Designing a minibinder against phenylglyoxylate dehydrogenase subunit gamma

The target was the gamma subunit of a bacterial NADH-dependent phenylglyoxylate dehydrogenase, or possibly one domain of it.

Target sequence: MLQLKLYGLGGQGVVTAAKVLASAIAIQEGRYAQAVPAYGHERRGAPVYADLIVDDEPILVKSFVYQPDYVLIFDLAVIEKGVNVTEGAHKNTCFVANSDKAPIEYPFSQGFGPVYYADATKIALEVLNIEIPNSAMLGAFAATGVVKIDSVCAALQEFFQGKAGDKNVEAARRCYTSIQRL

Starting binder, 71 residues: GRRRRKQLYVFYDYQKRDDGTRVARITPFWVDEDDGEMEPVAEFEIPLSDLDFEKLEEFIEELLEELEEEE

This is the structural model for those sequences.
Amino acid sequence: MLQLKLYGLGGQGVVTAAKVLASAIAIQEGRYAQAVPAYGHERRGAPVYADLIVDDEPILVKSFVYQPDYVLIFDLAVIEKGVNVTEGAHKNTCFVANSDKAPIEYPFSQGFGPVYYADATKIALEVLNIEIPNSAMLGAFAATGVVKIDSVCAALQEFFQGKAGDKNVEAARRCYTSIQRL
Amino acid sequence: GRRRRKQLYVFYDYQKRDDGTRVARITPFWVDEDDGEMEPVAEFEIPLSDLDFEKLEEFIEELLEELEEEE
Repeated sequence: MLQLKLYGLGGQGVVTAAKVLASAIAIQEGRYAQAVPAYGHERRGAPVYADLIVDDEPILVKSFVYQPDYVLIFDLAVIEKGVNVTEGAHKNTCFVANSDKAPIEYPFSQGFGPVYYADATKIALEVLNIEIPNSAMLGAFAATGVVKIDSVCAALQEFFQGKAGDKNVEAARRCYTSIQRL
Repeated sequence: GRRRRKQLYVFYDYQKRDDGTRVARITPFWVDEDDGEMEPVAEFEIPLSDLDFEKLEEFIEELLEELEEEE
């Protein structure tokens, strides 16, 4: 069983990313996934969260994520707003951050597992002409090996029709190949 | 009166029925922000062959509107 926590700000597609990721795991790979996005308070610029649980066995209970194995950070500004992105993290917790540079000055940079980063916002701007990093961040996450990049791309094509799907897939694949590790 | 602080969460569970059919089980919950108590609102099952994410989002938005109108 793997536990994932997604952090971002309103308007950055965290809720959509959670649902796409759960679909990639459950539909495209035939595994089991539970996604728990929060609804009704996604003001632009306010913190937004989503929890995911992934397993090879059926997930029989509904649960939030209290001890994440993976933490995805869609915008580091969430930390400036007072969110503790290391809450419940353990010595093996892997962080995947949207960052234009190595995130060495942040609390998650030491004392935990691997730290990956990519400039997902820049990729989204270049490919989609918008600064919404969600599809690119799913590509970055696929680079950790938890889910296959092809599964993420197939799920994105189901969520985004036509040319929009092609562009979101391109953003995910570009971020997947541009990932860096501390 | 004064309302408790509640946050709506929607659980998306991918399940397998005994006959092998894969489904998405969707359960909206109110979660009390003060004590974390969870109150289920409804539960729906959609075979994956019938799953349409756009229609699902429209349904969730309508459900939110109806729930916000309740006491």

The site comprised the target's strand around A33 to V36, the following loop through H41, another loop carrying K62 and F64, and helical residues including K19, I27 and F159. All structures and changes in binding here came from computation, with nothing measured. Each candidate was made from the best design so far, which I call the baseline.

The first candidate combined L8Q, F11Q and L64S. On the binder's first strand, L8 paired backbones with target Y39 and F11 lay against target Q34, V36 and K62 to F64. Helix residue L64, like L8, packed against target Y39. The predicted interaction lost strength, and no reliable pose emerged. Making three hydrophobic contacts polar probably removed too much burial, though none could be blamed individually.

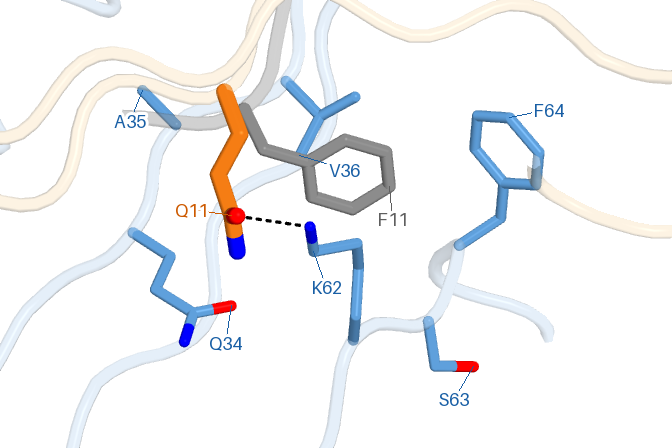
F11Q beside target Q34, V36, K62 and F64, with the old side chain gray, the new one orange and target residues blue. These views use one predicted model apiece and draw its polar contacts as dashes; the text follows the consensus of the predictions, so the two can differ.

Next came V10A, at a strand residue that hydrogen-bonded to the backbone of target P37 and touched target Y39. Predicted binding remained comparable, and the baseline stayed. Alanine kept both contacts, suggesting that valine's extra methyl groups contributed little.

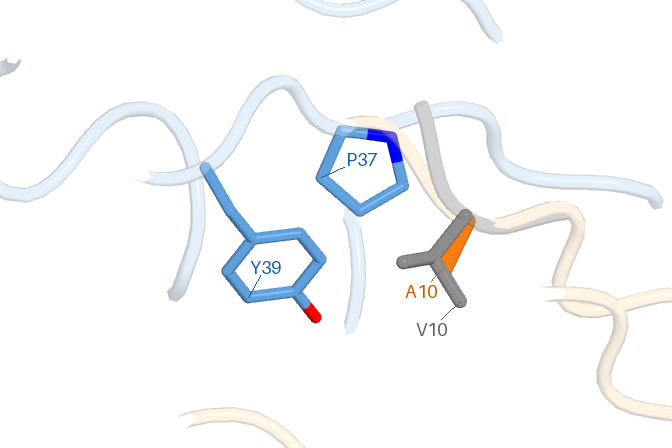
V10A with target P37 and Y39.

F53W changed a helix residue resting on target F159. The computed change in binding was an increase, making this the baseline. Tryptophan kept that contact and also reached target K19, so its larger ring probably covered more surface, including the lysine's hydrocarbon stem.

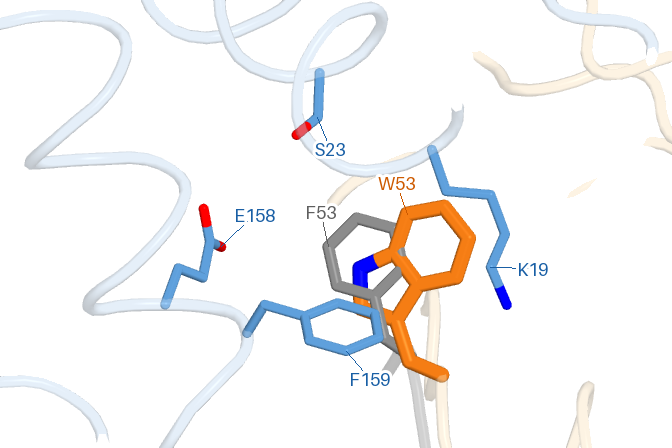
F53W near target K19, S23, E158 and F159.

E61Q removed a charge from a helix position with no steady target contact. This candidate likely ranked alongside the baseline as a binder and was not kept. Glutamine found no lasting partner either, which fit the neutral result.

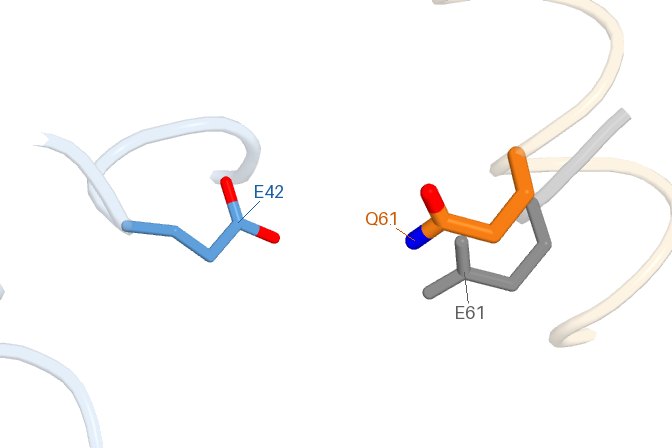
E61Q and target E42.

Y12A shortened a strand residue that packed against target K19 and P37, hydrogen-bonded to target Y39 and paired backbones with target A35. As a result, predicted affinity decreased, and the mutation was dropped. Of those contacts only the backbone bond survived, and binder Y14 also lost touch with target S23 and I27. Strand pairing apparently could not replace the tyrosine side chain.

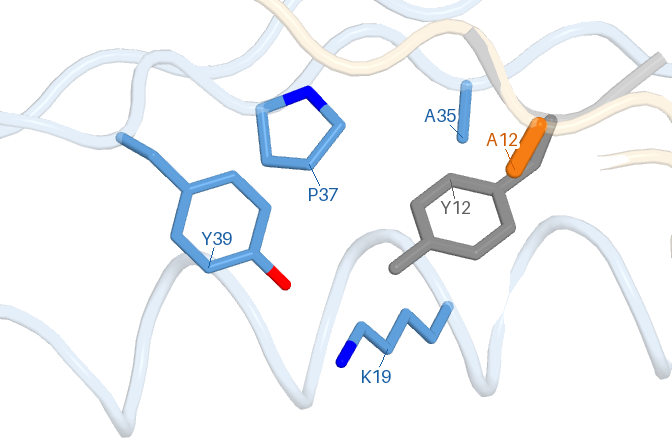
Y12A among target K19, A35, P37 and Y39.

L8N, Y12V, Y14V and L48K were tried together. Binder L8 and Y12 held the contacts already described, Y14 covered target A22, S23, A26 and I27, and loop residue L48 also touched target I27. The modelled interaction became far weaker, with no dependable pose, and the baseline stood. Losing two rings while making two leucines polar plausibly stripped away much of the packing.

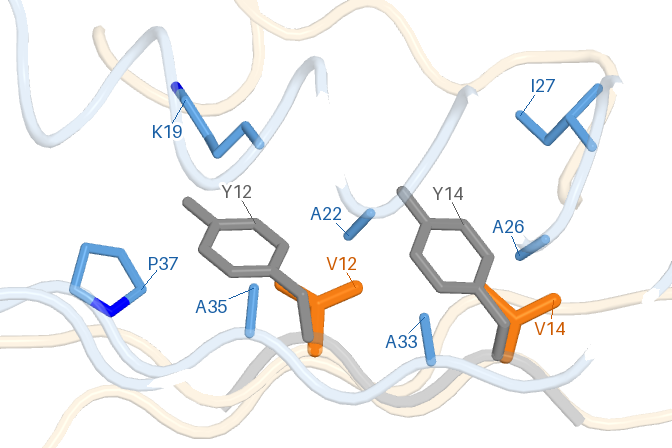
Y14V and Y12V laid onto the earlier design's pose, near target K19, A22, A26, I27 and P37.

I60A trimmed a helix residue lying against target Y39. Predicted binding deteriorated, so isoleucine stayed. Alanine still touched the ring, and binder E57 gained a hydrogen bond to that tyrosine, but a lone methyl group probably buried it less well.

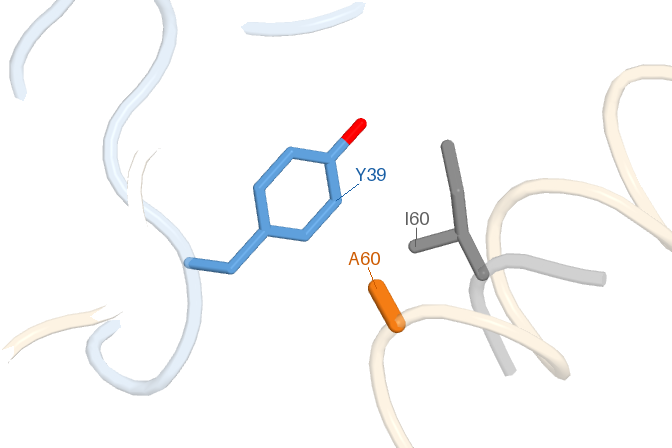
I60A beside target Y39.

Another candidate carried L8G, Y9F, E43K and the reversion W53F. Binder L8 sat on target Y39, strand residue Y9 on target V36, A38 and F64, and W53 on target K19 and F159, while loop residue E43 only grazed target K62. The computed change was a decrease in binding, and the set was discarded. Glycine kept only its backbone bond, F9 added target Y49, K43 had no steady partner, and F53 traded target K19 for S23 and I27. Undoing the helpful tryptophan probably contributed, though its share was not isolated.

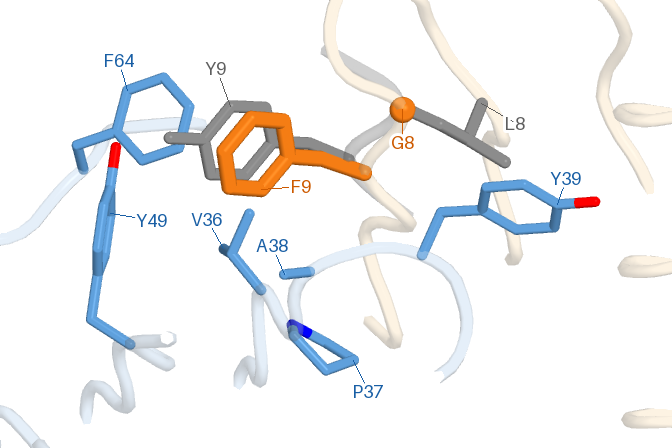
Y9F and L8G with target V36, A38, Y39, Y49 and F64.

F11Q and E43K then returned with D13P. Binder F11 spanned target V36 and the K62 loop, E43 lightly touched target K62, and strand residue D13 hydrogen-bonded to target Q34. This candidate likely ranked far below the baseline, gave no trustworthy pose and was set aside. Proline tends to disrupt strands, and glutamine would have removed a broad aromatic contact, so either could have been responsible.

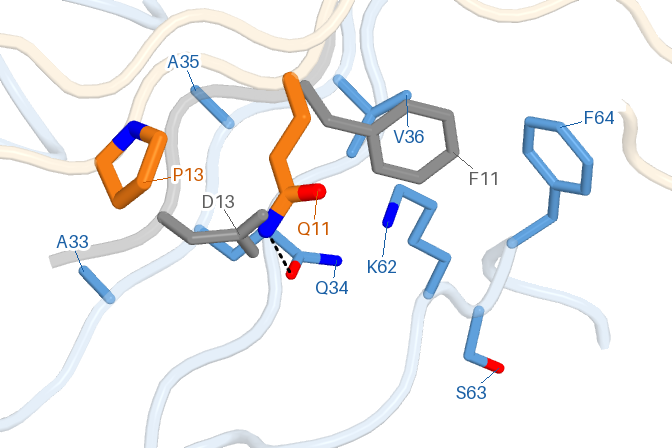
F11Q and D13P near target Q34, V36, K62 and F64.

D13R was paired with E70A, changing that same partner of target Q34 and a helix residue with no steady contact. Predicted affinity increased, giving a new baseline. Arginine packed along target Q34 and K62 and hydrogen-bonded to the backbone of target L60, while A70 remained uninvolved. The longer reach may have outweighed the like charge of target K62, although neither mutation was tested alone.

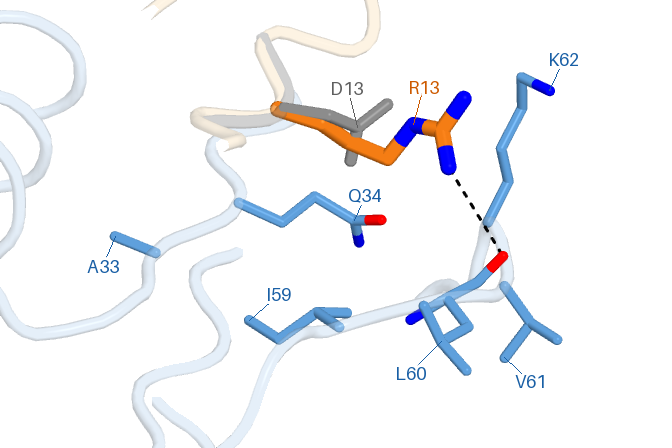
D13R with target Q34, L60 and K62.

R13Q, Y14F, P40V and D50E followed. Binder R13 lay beside target Q34 and K62, Y14 covered target A22, A26 and I27, and neither P40 in the third strand nor D50 in a loop had a steady contact. The modelled interaction gained strength, and all four were carried forward. Q13 hydrogen-bonded to target Q34 and K62, F14 kept the tyrosine's contacts, and the other two stayed clear. Relief of charge repulsion was a plausible but unproven reason.

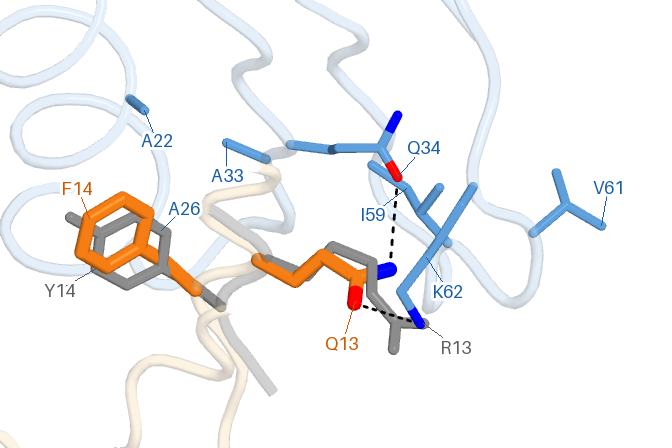
Y14F and R13Q with target A22, A26, Q34 and K62.

The next set was T21I, T27V, E61Q and E65W. Of the old residues, only T27 in the second strand held a steady contact, against target K62; T21 on that strand and the two helix glutamates had none. Predicted binding improved, and this became the baseline. V27 still lay on target K62, Q61 brushed target Y39, and I21 and W65 had no lasting partners. Binder Q13 gained hydrogen bonds to the backbone of target I59 and V61. Valine may have suited the lysine's stem, but the contacts offered no clear explanation.

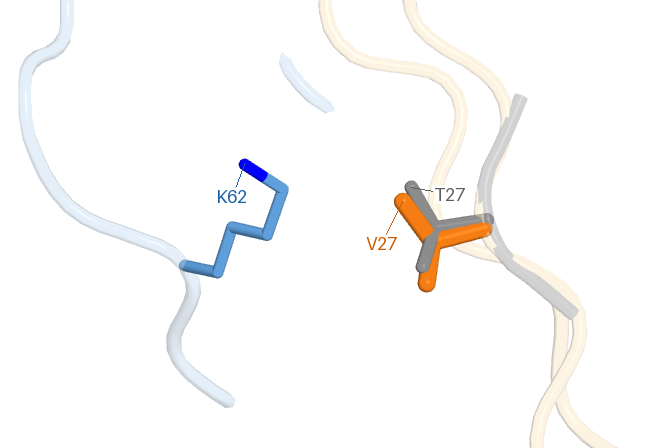
T27V beside target K62.

Q15K, F29T, I60L and L64A came together. On the strands, Q15 skimmed target Y32, I59 and K62, and F29 packed against target V36 and F64. On the helix, I60 touched target Y39 and L64 now touched target G40. Computed binding showed an increase, so the set was adopted. K15 and T29 made only glancing contacts, L60 and A64 both met target Y39, binder F11 regained target F64, and binder F14 added target K19 and S23. Smaller side chains may have let the binder settle differently, although Q13 lost hydrogen bonds to target V61 and K62.

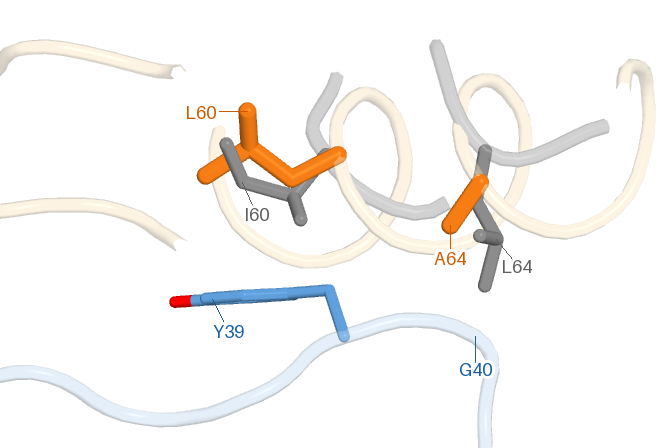
L64A and I60L near target Y39 and G40, with the old binder laid onto the new pose.

V10A reappeared alongside W65E and E71Q. Binder V10 contacted target P37 and Y39, W65 by now packed against and hydrogen-bonded to target G40, and terminal E71 had no steady partner. This candidate likely ranked above the baseline and replaced it. A10 kept valine's contacts, E65 hardly reached target G40, and Q71 stayed free. Binder L8 lost its packing on target Y39, while binder E68 gained a hydrogen bond to target H41. That bond may have helped, and V10A's earlier neutral result argued against crediting it alone.

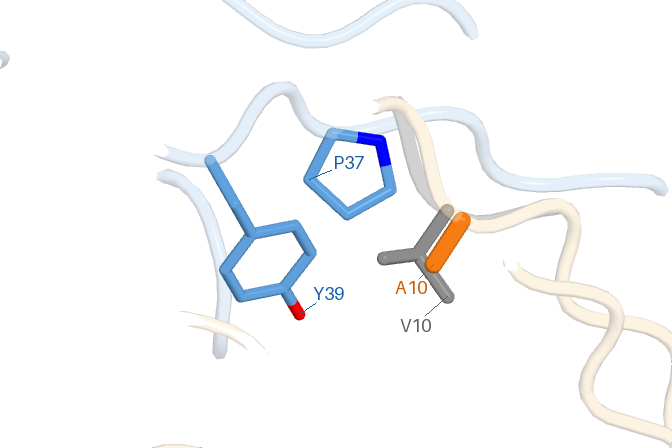
V10A against target P37 and Y39.

L60Y and E68Y changed two helix residues, one packed against target Y39 and the other hydrogen-bonded to target H41. Predicted affinity fell sharply, and the baseline was retained. Y60 still touched target Y39, but Y68 lay on target G40 without the histidine bond. That loss, crowding at binder position 60, or both could have explained the drop.

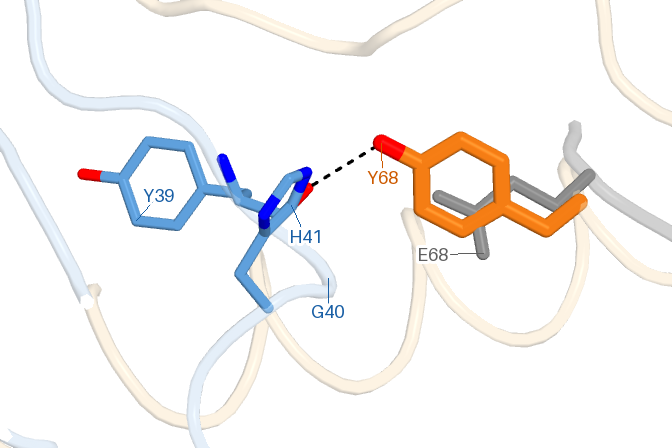
E68Y near target Y39, G40 and H41.

The best design overall was the candidate that added V10A, W65E and E71Q. It was predicted to bind far better than the start, with a confidently modelled interface.

Final sequence: GRRRRKQLYAFYQFKKRDDGIRVARIVPTWVDEDDGEMEVVAEFEIPLSELDWEKLEEFLQELAEELEEAQ

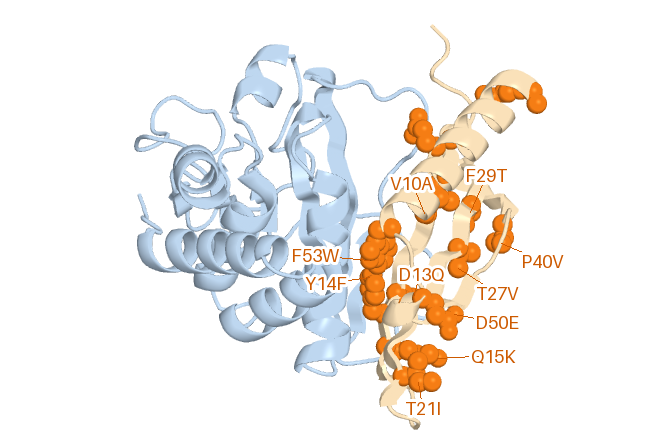
The whole final complex, with the target pale blue, the binder pale orange and side chains that differ from the start as orange spheres.

For this target, the predictions favor a binder strand pairing with the target's backbone at A35, P37 and Y39, supported by large aromatic side chains. Binder Y12, over target K19 and P37, had the most direct evidence. The best design also placed Y9 and F11 against target V36 and F64, and F14 against the helix bearing target A22 and I27. Binder position 10 tolerated alanine, while position 13 accommodated a neutral glutamine bonding to target Q34.

On the binder's helix, the predictions favor tryptophan at 53 against target K19 and F159, and a medium aliphatic residue at 60 against target Y39. Polar contacts completed the modelled interface, with binder E57 meeting target K19 and binder E68 meeting target H41. They argue against alanine at binder positions 12 or 60. On weaker evidence from combined mutations, they also discourage polar replacements for binder L8 and F11, valine at 14, proline at 13, and tyrosines at 60 and 68.